A surface rich in aspartate and glutamate, broken up by exposed backbone and hydrophobic patches, poses a mixed chemical problem. A binder has to replace the water around the polar groups with suitable partners while also covering the nonpolar ones. The target here, a DUF2442 domain-containing protein from Chloroflexota, presented such a site to a helical minibinder of 90 residues. All structures and binding outcomes below were computed, not measured.

Target sequence: MAIFIDPVAVEPRNGYRIWVRYEDGVEGELDLSHLAGEGVFKAWDDRAFFEGVHINEEGGCVSWGCPPGSDMELDVAPDTGYARLLGITRERISAMSDEDEFFAAVEQAQRARKLAVNA

Starting binder, the initial parent sequence: MSRRELIRLLNRISQVASIFGANHPDDPEVTAAAENLMQKAAELKDILRAGALSLEEVDARANAIIDDLIEHMEKKLGKRYTKHHILYSI

The predicted pose of the binder on its target:
């Protein structure tokens, strides 16, 4: 089972934060500082590179493209971003045993949001 | 897996492998494995973009790279890892 919701807009924020909006209107800020300085994410030390964040047509995800001289695209998992905006912490996601548990948690949070919005 | 899901997967493999290698700069087995797996993922991404293999064949090779990455990580770090950890750690 896969989450079939894509990001549609993104903007950089101060630090290593981004604002993201998804197809169903879920939006908010994500703090990505846990990746800063890690491996290829050292490319974010260049502020202009970080601020170039966009939606990549090929992958349909939040992306920074390739750092200069590299063919490795820097992007983030759209499913993880969506889950975090629904209130599922990074720590919970990491502690889950498999994809089925992850998708079930997201579907539950997504349904709860829809019921609250429509109530 | 769709073409764009495979692009996402291959990017994730490279990113996780890059972090693994960078966290163990004095371990030549780890740094060599990280570089090799990043190169394999990059080459497979080029194959996918060129349409030189079916999506099923690319998926199978991507999962083989994931299995190798997990094996190296488990050996070095003494923990169990799953595909979920590779896909959703970033």
């Amino acid at each position: 089972m896969a989450i079939f919701i894509d990001p549609v807009a993104v903007e950089p924020r101060n630090g290593y934060r981004i604002w993201v909006r998804y197809e169903d209107g879920v939006e908010g800020e994500l703090d990505l500082s846990h990746l800063a300085g890690e491996g290829v994410f050292k490319a974010w030390d260049d502020r202009a590179f970080f601020e170039g964040v966009h939606i990549n047509e090929e992958g349909g995800c939040v992306s920074w493209g390739c750092p200069p001289g590299s063919d490795m695209e820097l992007d983030v998992a759209p499913d993880t971003g969506y889950a975090r905006l629904l209130g599922i912490t990074r720590e919970r996601i990491s502690a889950m045993s498999d994809e089925d548990e992850f998708f079930a948690a997201v579907e539950q949070a997504q349904r709860a949001r829809k019921l609250a919005v429509n109530a | 897996m769709s073409r764009r899901e495979l692009i996402r997967l291959l990017n994730r493999i490279s990113q996780v492998a890059s972090i693994f290698g960078a966290n163990h700069p004095d371990d030549p087995e780890v740094t060599a494995a990280a570089e090799n797996l990043m190169q394999k993922a990059a080459e497979l991404k080029d194959i996918l973009r060129a349409g030189a293999l079916s999506l099923e064949e690319v998926d199978a090779r991507a999962n083989a790279i994931i299995d190798d990455l997990i094996e190296h990580m488990e050996k070095k770090l003494g923990k169990r890892y799953t595909k979920h950890h590779i896909l959703y750690s970033i």

The first candidate was R8H, in helix 1. R8 formed a salt bridge with target D6, hydrogen-bonded to the backbone of target G59 and G60, and rested against target P78. Predicted affinity was essentially unchanged, and the parent sequence stayed. H8 lost the salt bridge and the bond to target G60, but kept the bond to G59 and touched target C61 and P78, which may have compensated.

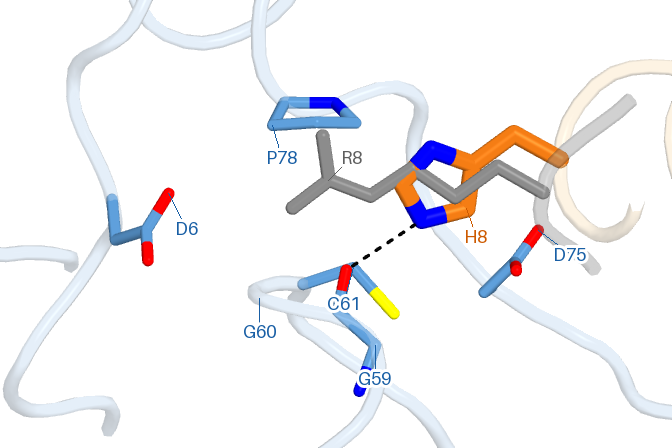
R8H near target D6, G59, G60, C61 and P78, with the old side chain gray, the new one orange and target residues blue. In every panel, a dashed line is a polar contact in that particular model; the text goes by what most predictions agree on, which may be fewer bonds.

R12E+S18A altered two helix 1 positions. R12 paired with target D75 and touched V76 and A77, while S18 hydrogen-bonded to the backbone of target V40. The pair was predicted to weaken binding. E12 lost the salt bridge and placed a negative charge near target D79, and A18 touched target F41 without a hydrogen bond. Either change could have been responsible.

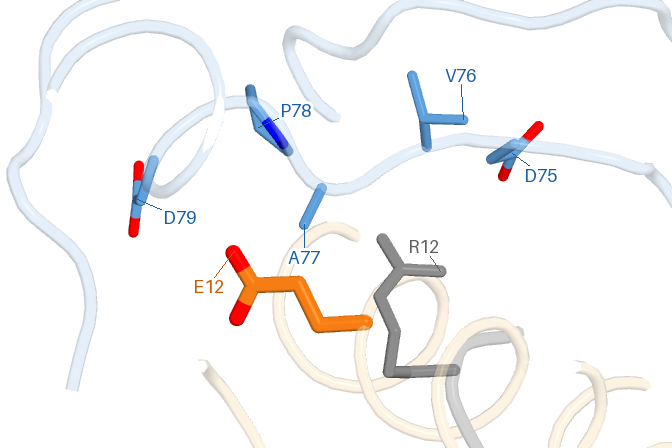
R12E beside target D75, V76, A77 and D79.

I19M replaced a helix 1 isoleucine that lay against target E38 and F41. Predicted affinity was lower. Methionine reached the same residues, but binder Q15 lost contact with target F41, and binder S18 no longer nestled against target V40. The branched isoleucine probably supported the local fit better than a longer, flexible chain.

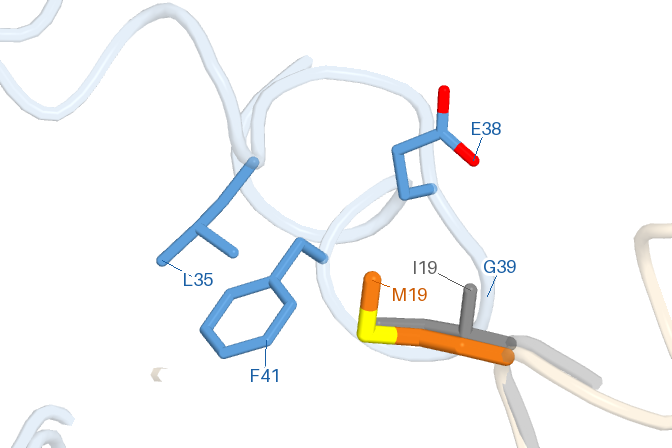
I19M with target L35, E38, G39 and F41.

Near the start of helix 1, R4V exchanged an arginine that formed a salt bridge with target D6 and touched G59. This replacement was predicted to weaken binding. Valine still met target G59 but offered the aspartate no charge, the likely source of the cost.

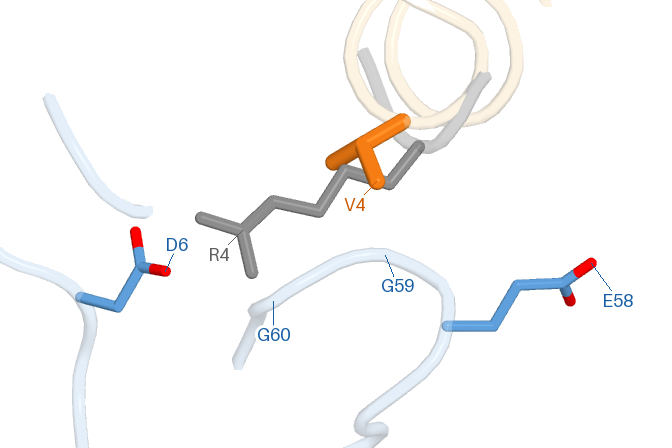
R4V near target D6, E58, G59 and G60.

S18Y put an aromatic ring in place of the serine bonded to the backbone of target V40. Predicted affinity was much lower. Y18 lay against target V40 and M72 without that hydrogen bond, and the links from binder R3 to target E58 and from binder N11 to target D75 were weakened or lost. The ring seemed too bulky to fit without displacing the helix.

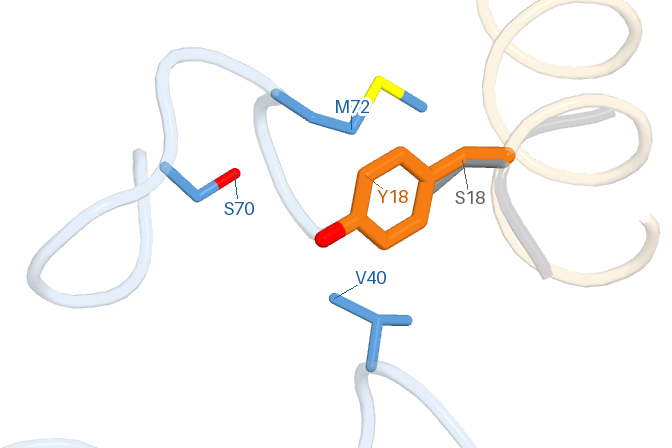
S18Y with target V40, S70 and M72, the old binder overlaid on the new pose.

T82S+H84N concerned the other end of the binder. Loop residue T82 only grazed target S97, whereas H84, in helix 4, hydrogen-bonded to the backbone of target I93 and sat against M96, D98 and F102. The candidate had lower predicted affinity. S82 made no lasting contact, and N84 bonded only to the backbone of target S97. Losing the histidine's packing was a plausible cause, though neither replacement was tested alone.

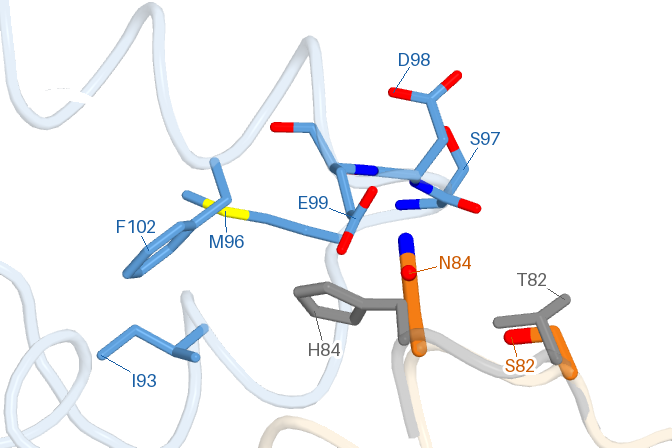
T82S+H84N near target I93, M96, S97, D98 and F102.

In helix 2, M38I changed a methionine that touched target M72. It was predicted to strengthen binding and entered the parent sequence. I38 kept that contact, while binder S18 now also reached target M72, and binder Y88 and I90 gained contacts with target T80. The less flexible side chain may have helped seat the binder.

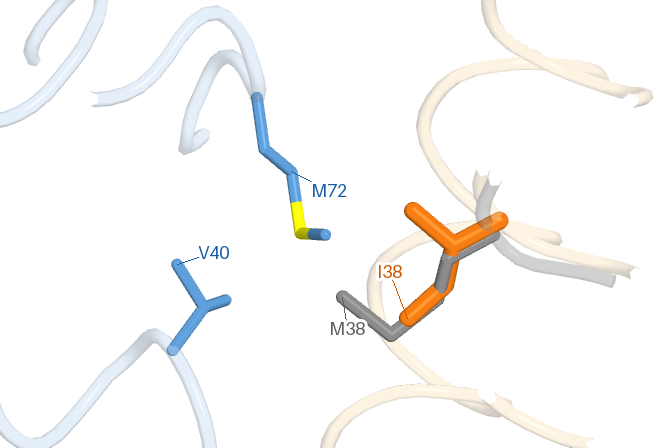
M38I beside target V40 and M72.

I90V shortened the binder's C-terminal residue, which lay among target L35, F41 and V76 and hydrogen-bonded through its backbone to target T80. Predicted affinity stayed about level, so I90 was retained. Valine covered the same hydrophobic patch, apparently well enough even without the bond to target T80.

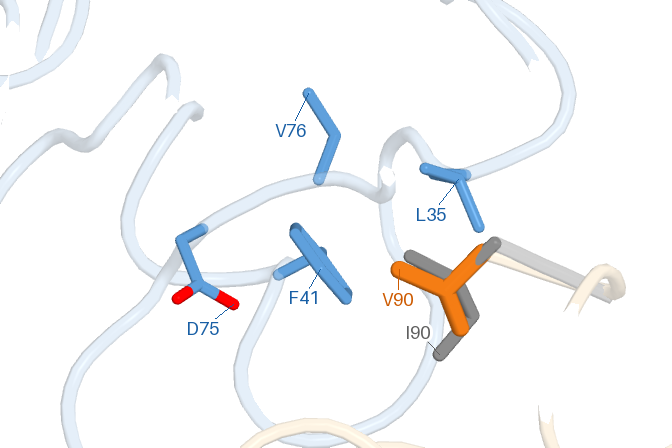
I90V among target L35, F41, D75 and V76.

A22Y+R49I replaced a helix 1 alanine that just brushed target G39 and a helix 2 arginine paired with target E58. Together they were predicted to weaken binding. Y22 bonded to the backbone of target G37 and spread over E38, G39 and K42, but I49 had no stable partner. The lost salt bridge may have outweighed the added surface, or the tyrosine may itself have been unfavorable.

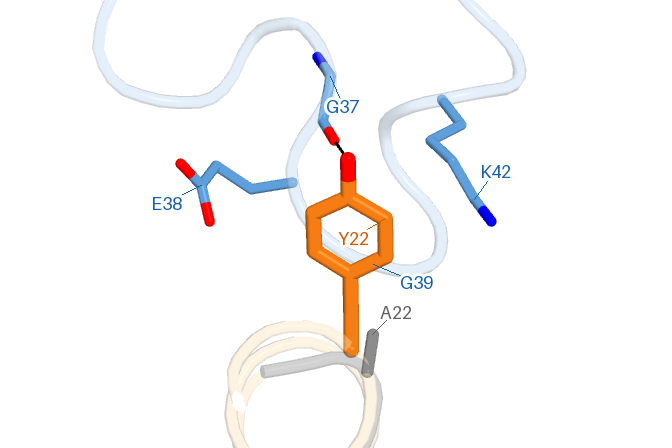
A22Y with target G37, E38, G39 and K42.

S18M returned to the serine, which in this parent sequence touched target V40 and M72 and bonded to the V40 backbone. Predicted affinity was far lower. Methionine touched both residues but lacked the hydrogen bond, and binder N11, Q15 and I19 each lost some packing. As with tyrosine, a large side chain without the backbone bond appeared to disturb its neighbors along the helix.

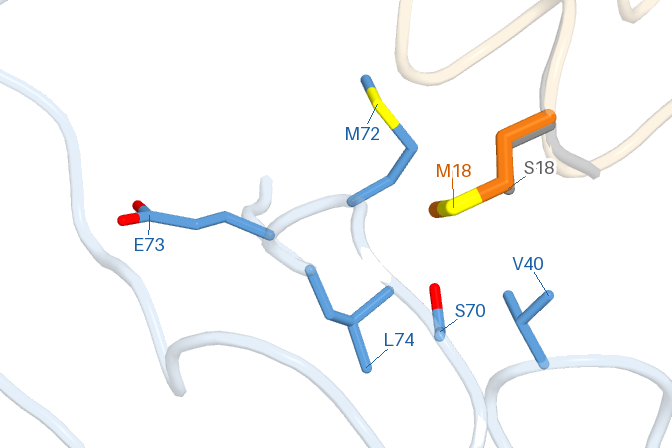
S18M near target V40, M72, E73 and L74, the old binder superimposed on the new pose.

I90W introduced an indole where isoleucine met target L35, F41 and V76. The prediction was for weaker binding. W90 reached only target L35, and the salt bridges from binder R8 to target D6 and from binder R12 to target D75 disappeared. Since valine had been tolerated, the patch probably suited compact aliphatic groups and could not accommodate the ring.

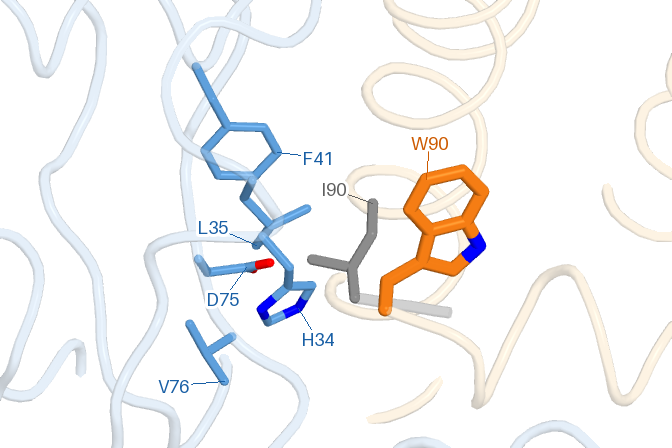
I90W with target H34, L35, F41 and V76.

R12W substituted the arginine that paired with target D75 and leaned on A77. This was predicted to weaken binding greatly. W12 kept only the contact with target A77, and binder Q15 lost hydrogen bonds to target E73 and D75. Both tryptophan and the earlier glutamate removed the positive charge, suggesting that it helped organize the polar network around target D75.

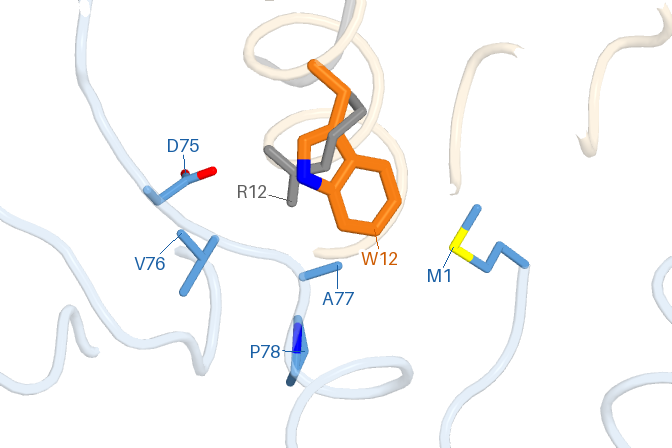
R12W beside target D75, V76, A77 and P78.

Q15Y+N23K lay in helix 1. Q15 touched target F41 and hydrogen-bonded to the backbone of target E73 and D75 and to the D75 side chain, while N23 made marginal contact with target E38. Predicted affinity came out much lower. Y15 nevertheless kept those bonding partners and added target L74, and K23 formed a salt bridge with target E38. These contacts did not explain the drop, although loss of the bridge between binder R12 and target D75 hinted at crowding.

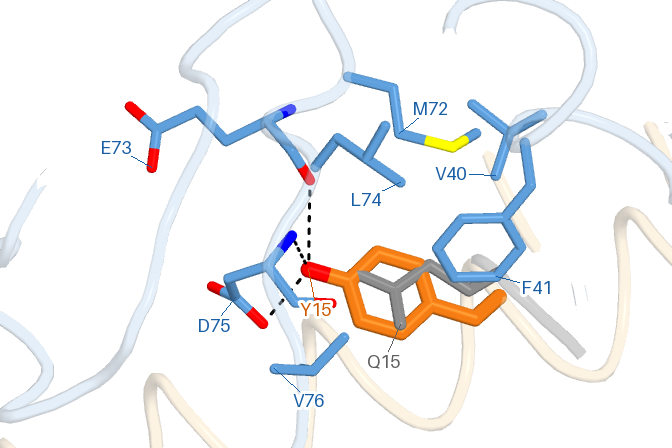
Q15Y among target F41, E73, L74 and D75.

Y88F removed the hydroxyl from a helix 4 tyrosine that rested on target T80, E99 and F102 and hydrogen-bonded to E99. There was little change in predicted affinity, and the parent sequence kept tyrosine. F88 preserved the packing without the hydrogen bond, so the ring seemed to matter more than its hydroxyl.

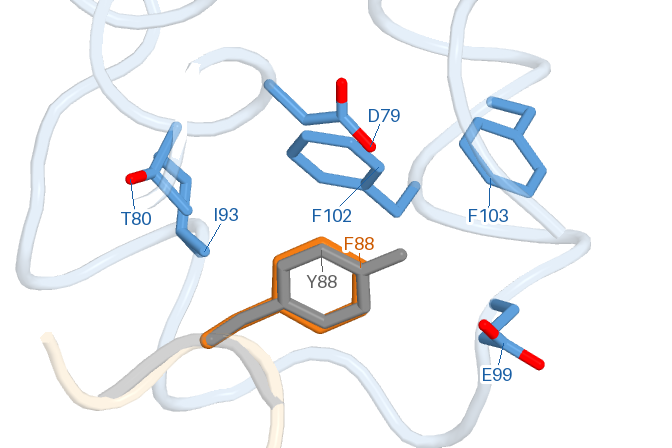
Y88F near target T80, E99, F102 and F103.

A22L enlarged the alanine at the edge of contact with target G39. Lower predicted affinity followed. Leucine settled against that glycine, but binder S18 lost its packing with target V40, as did binder I19 with target F41. Extra bulk here may have lifted the helix from the target loop, a reading also compatible with the earlier tyrosine candidate.

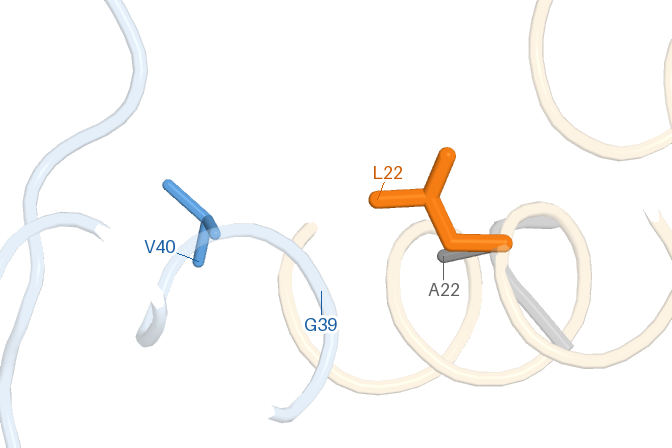
A22L beside target G39 and V40.

I19P placed proline where isoleucine contacted target E38 and F41. The replacement was predicted to weaken binding. P19 touched only target E38, and binder Q15 lost its bond to the backbone of target D75. Proline lacks the amide hydrogen that a helix uses, so distortion may have added to the poorer packing.

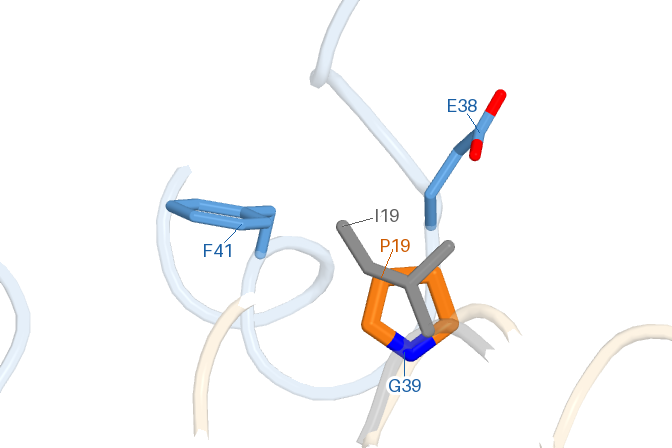
I19P with target E38, G39 and F41.

S18N swapped in an amide for the hydroxyl of the serine, which bonded to the backbone of target V40 and touched M72. Predicted affinity was higher, and this candidate became the parent sequence. N18 kept those interactions and extended to target G39. Unlike alanine, tyrosine or methionine, asparagine preserved the backbone bond, and its modest size probably let it add contact without crowding.

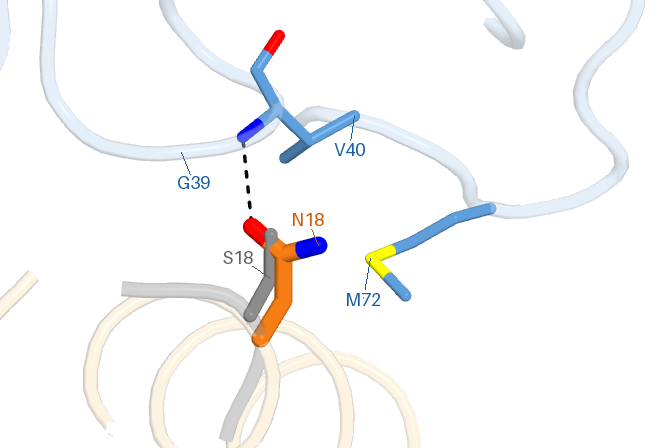
S18N near target G39, V40 and M72.

M1P+L9M changed the binder's N-terminal residue and a helix 1 leucine, neither in regular contact with the target. The combination was predicted to strengthen binding and was carried forward. Neither new residue engaged the target, but binder R12 gained a hydrogen bond to the backbone of target D75, and binder H85 gained one to that of target S94. Any effect was presumably indirect and could not be assigned to either replacement.

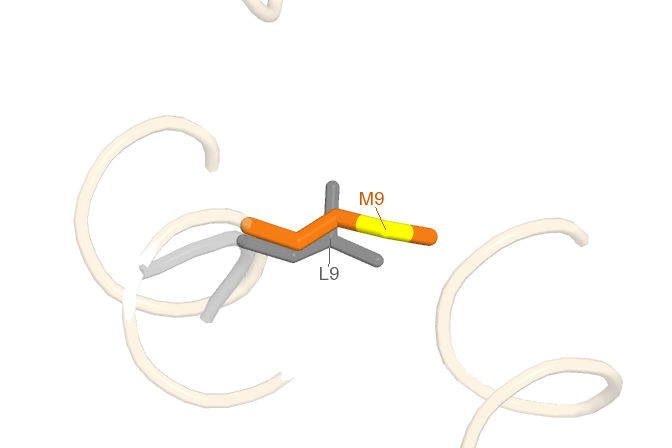
L9M, with no target residue near enough to be drawn.

The best design overall carried M1P+L9M+S18N+M38I. Its interface was modelled with confidence, and its predicted affinity was far higher than that of the starting binder.

Final sequence: PSRRELIRMLNRISQVANIFGANHPDDPEVTAAAENLIQKAAELKDILRAGALSLEEVDARANAIIDDLIEHMEKKLGKRYTKHHILYSI

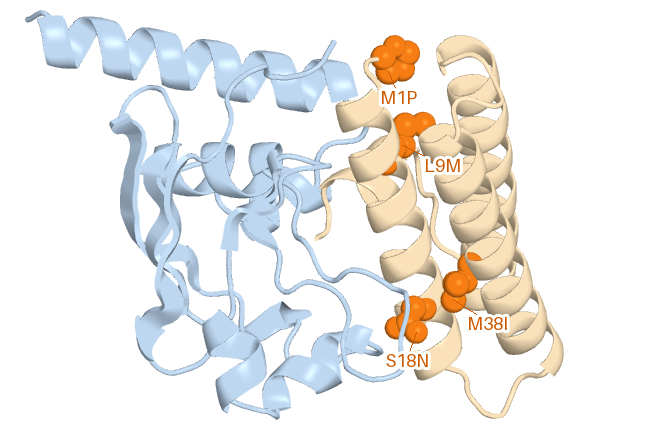
The whole final complex, with the target pale blue, the binder pale orange and side chains that differ from the start shown as orange spheres.

The predictions favored a binder whose helix 1 met the acidic surface with positive charges and hydrogen-bond donors: R4 at target D6, and R12, N11 and Q15 around target D75. Binder R3 and R49 paired with target E58, though neither was tested alone, and position 8 accepted arginine or histidine. Position 18 did best with a small polar side chain bonded to the backbone of target V40, asparagine ahead of serine.

For the hydrophobic patches, the predictions favored compact, branched binder residues: I19 at target F41, I38 at target M72, and isoleucine or valine at position 90. The binder rings of H84 and of tyrosine or phenylalanine at 88 covered the region around target F102. The changes to avoid were loss of positive charge at binder positions 4 and 12, methionine or proline at 19, and bulky side chains at 18, 22, 90 and possibly 15. Added bulk repeatedly came at the expense of contacts elsewhere in the modelled interface.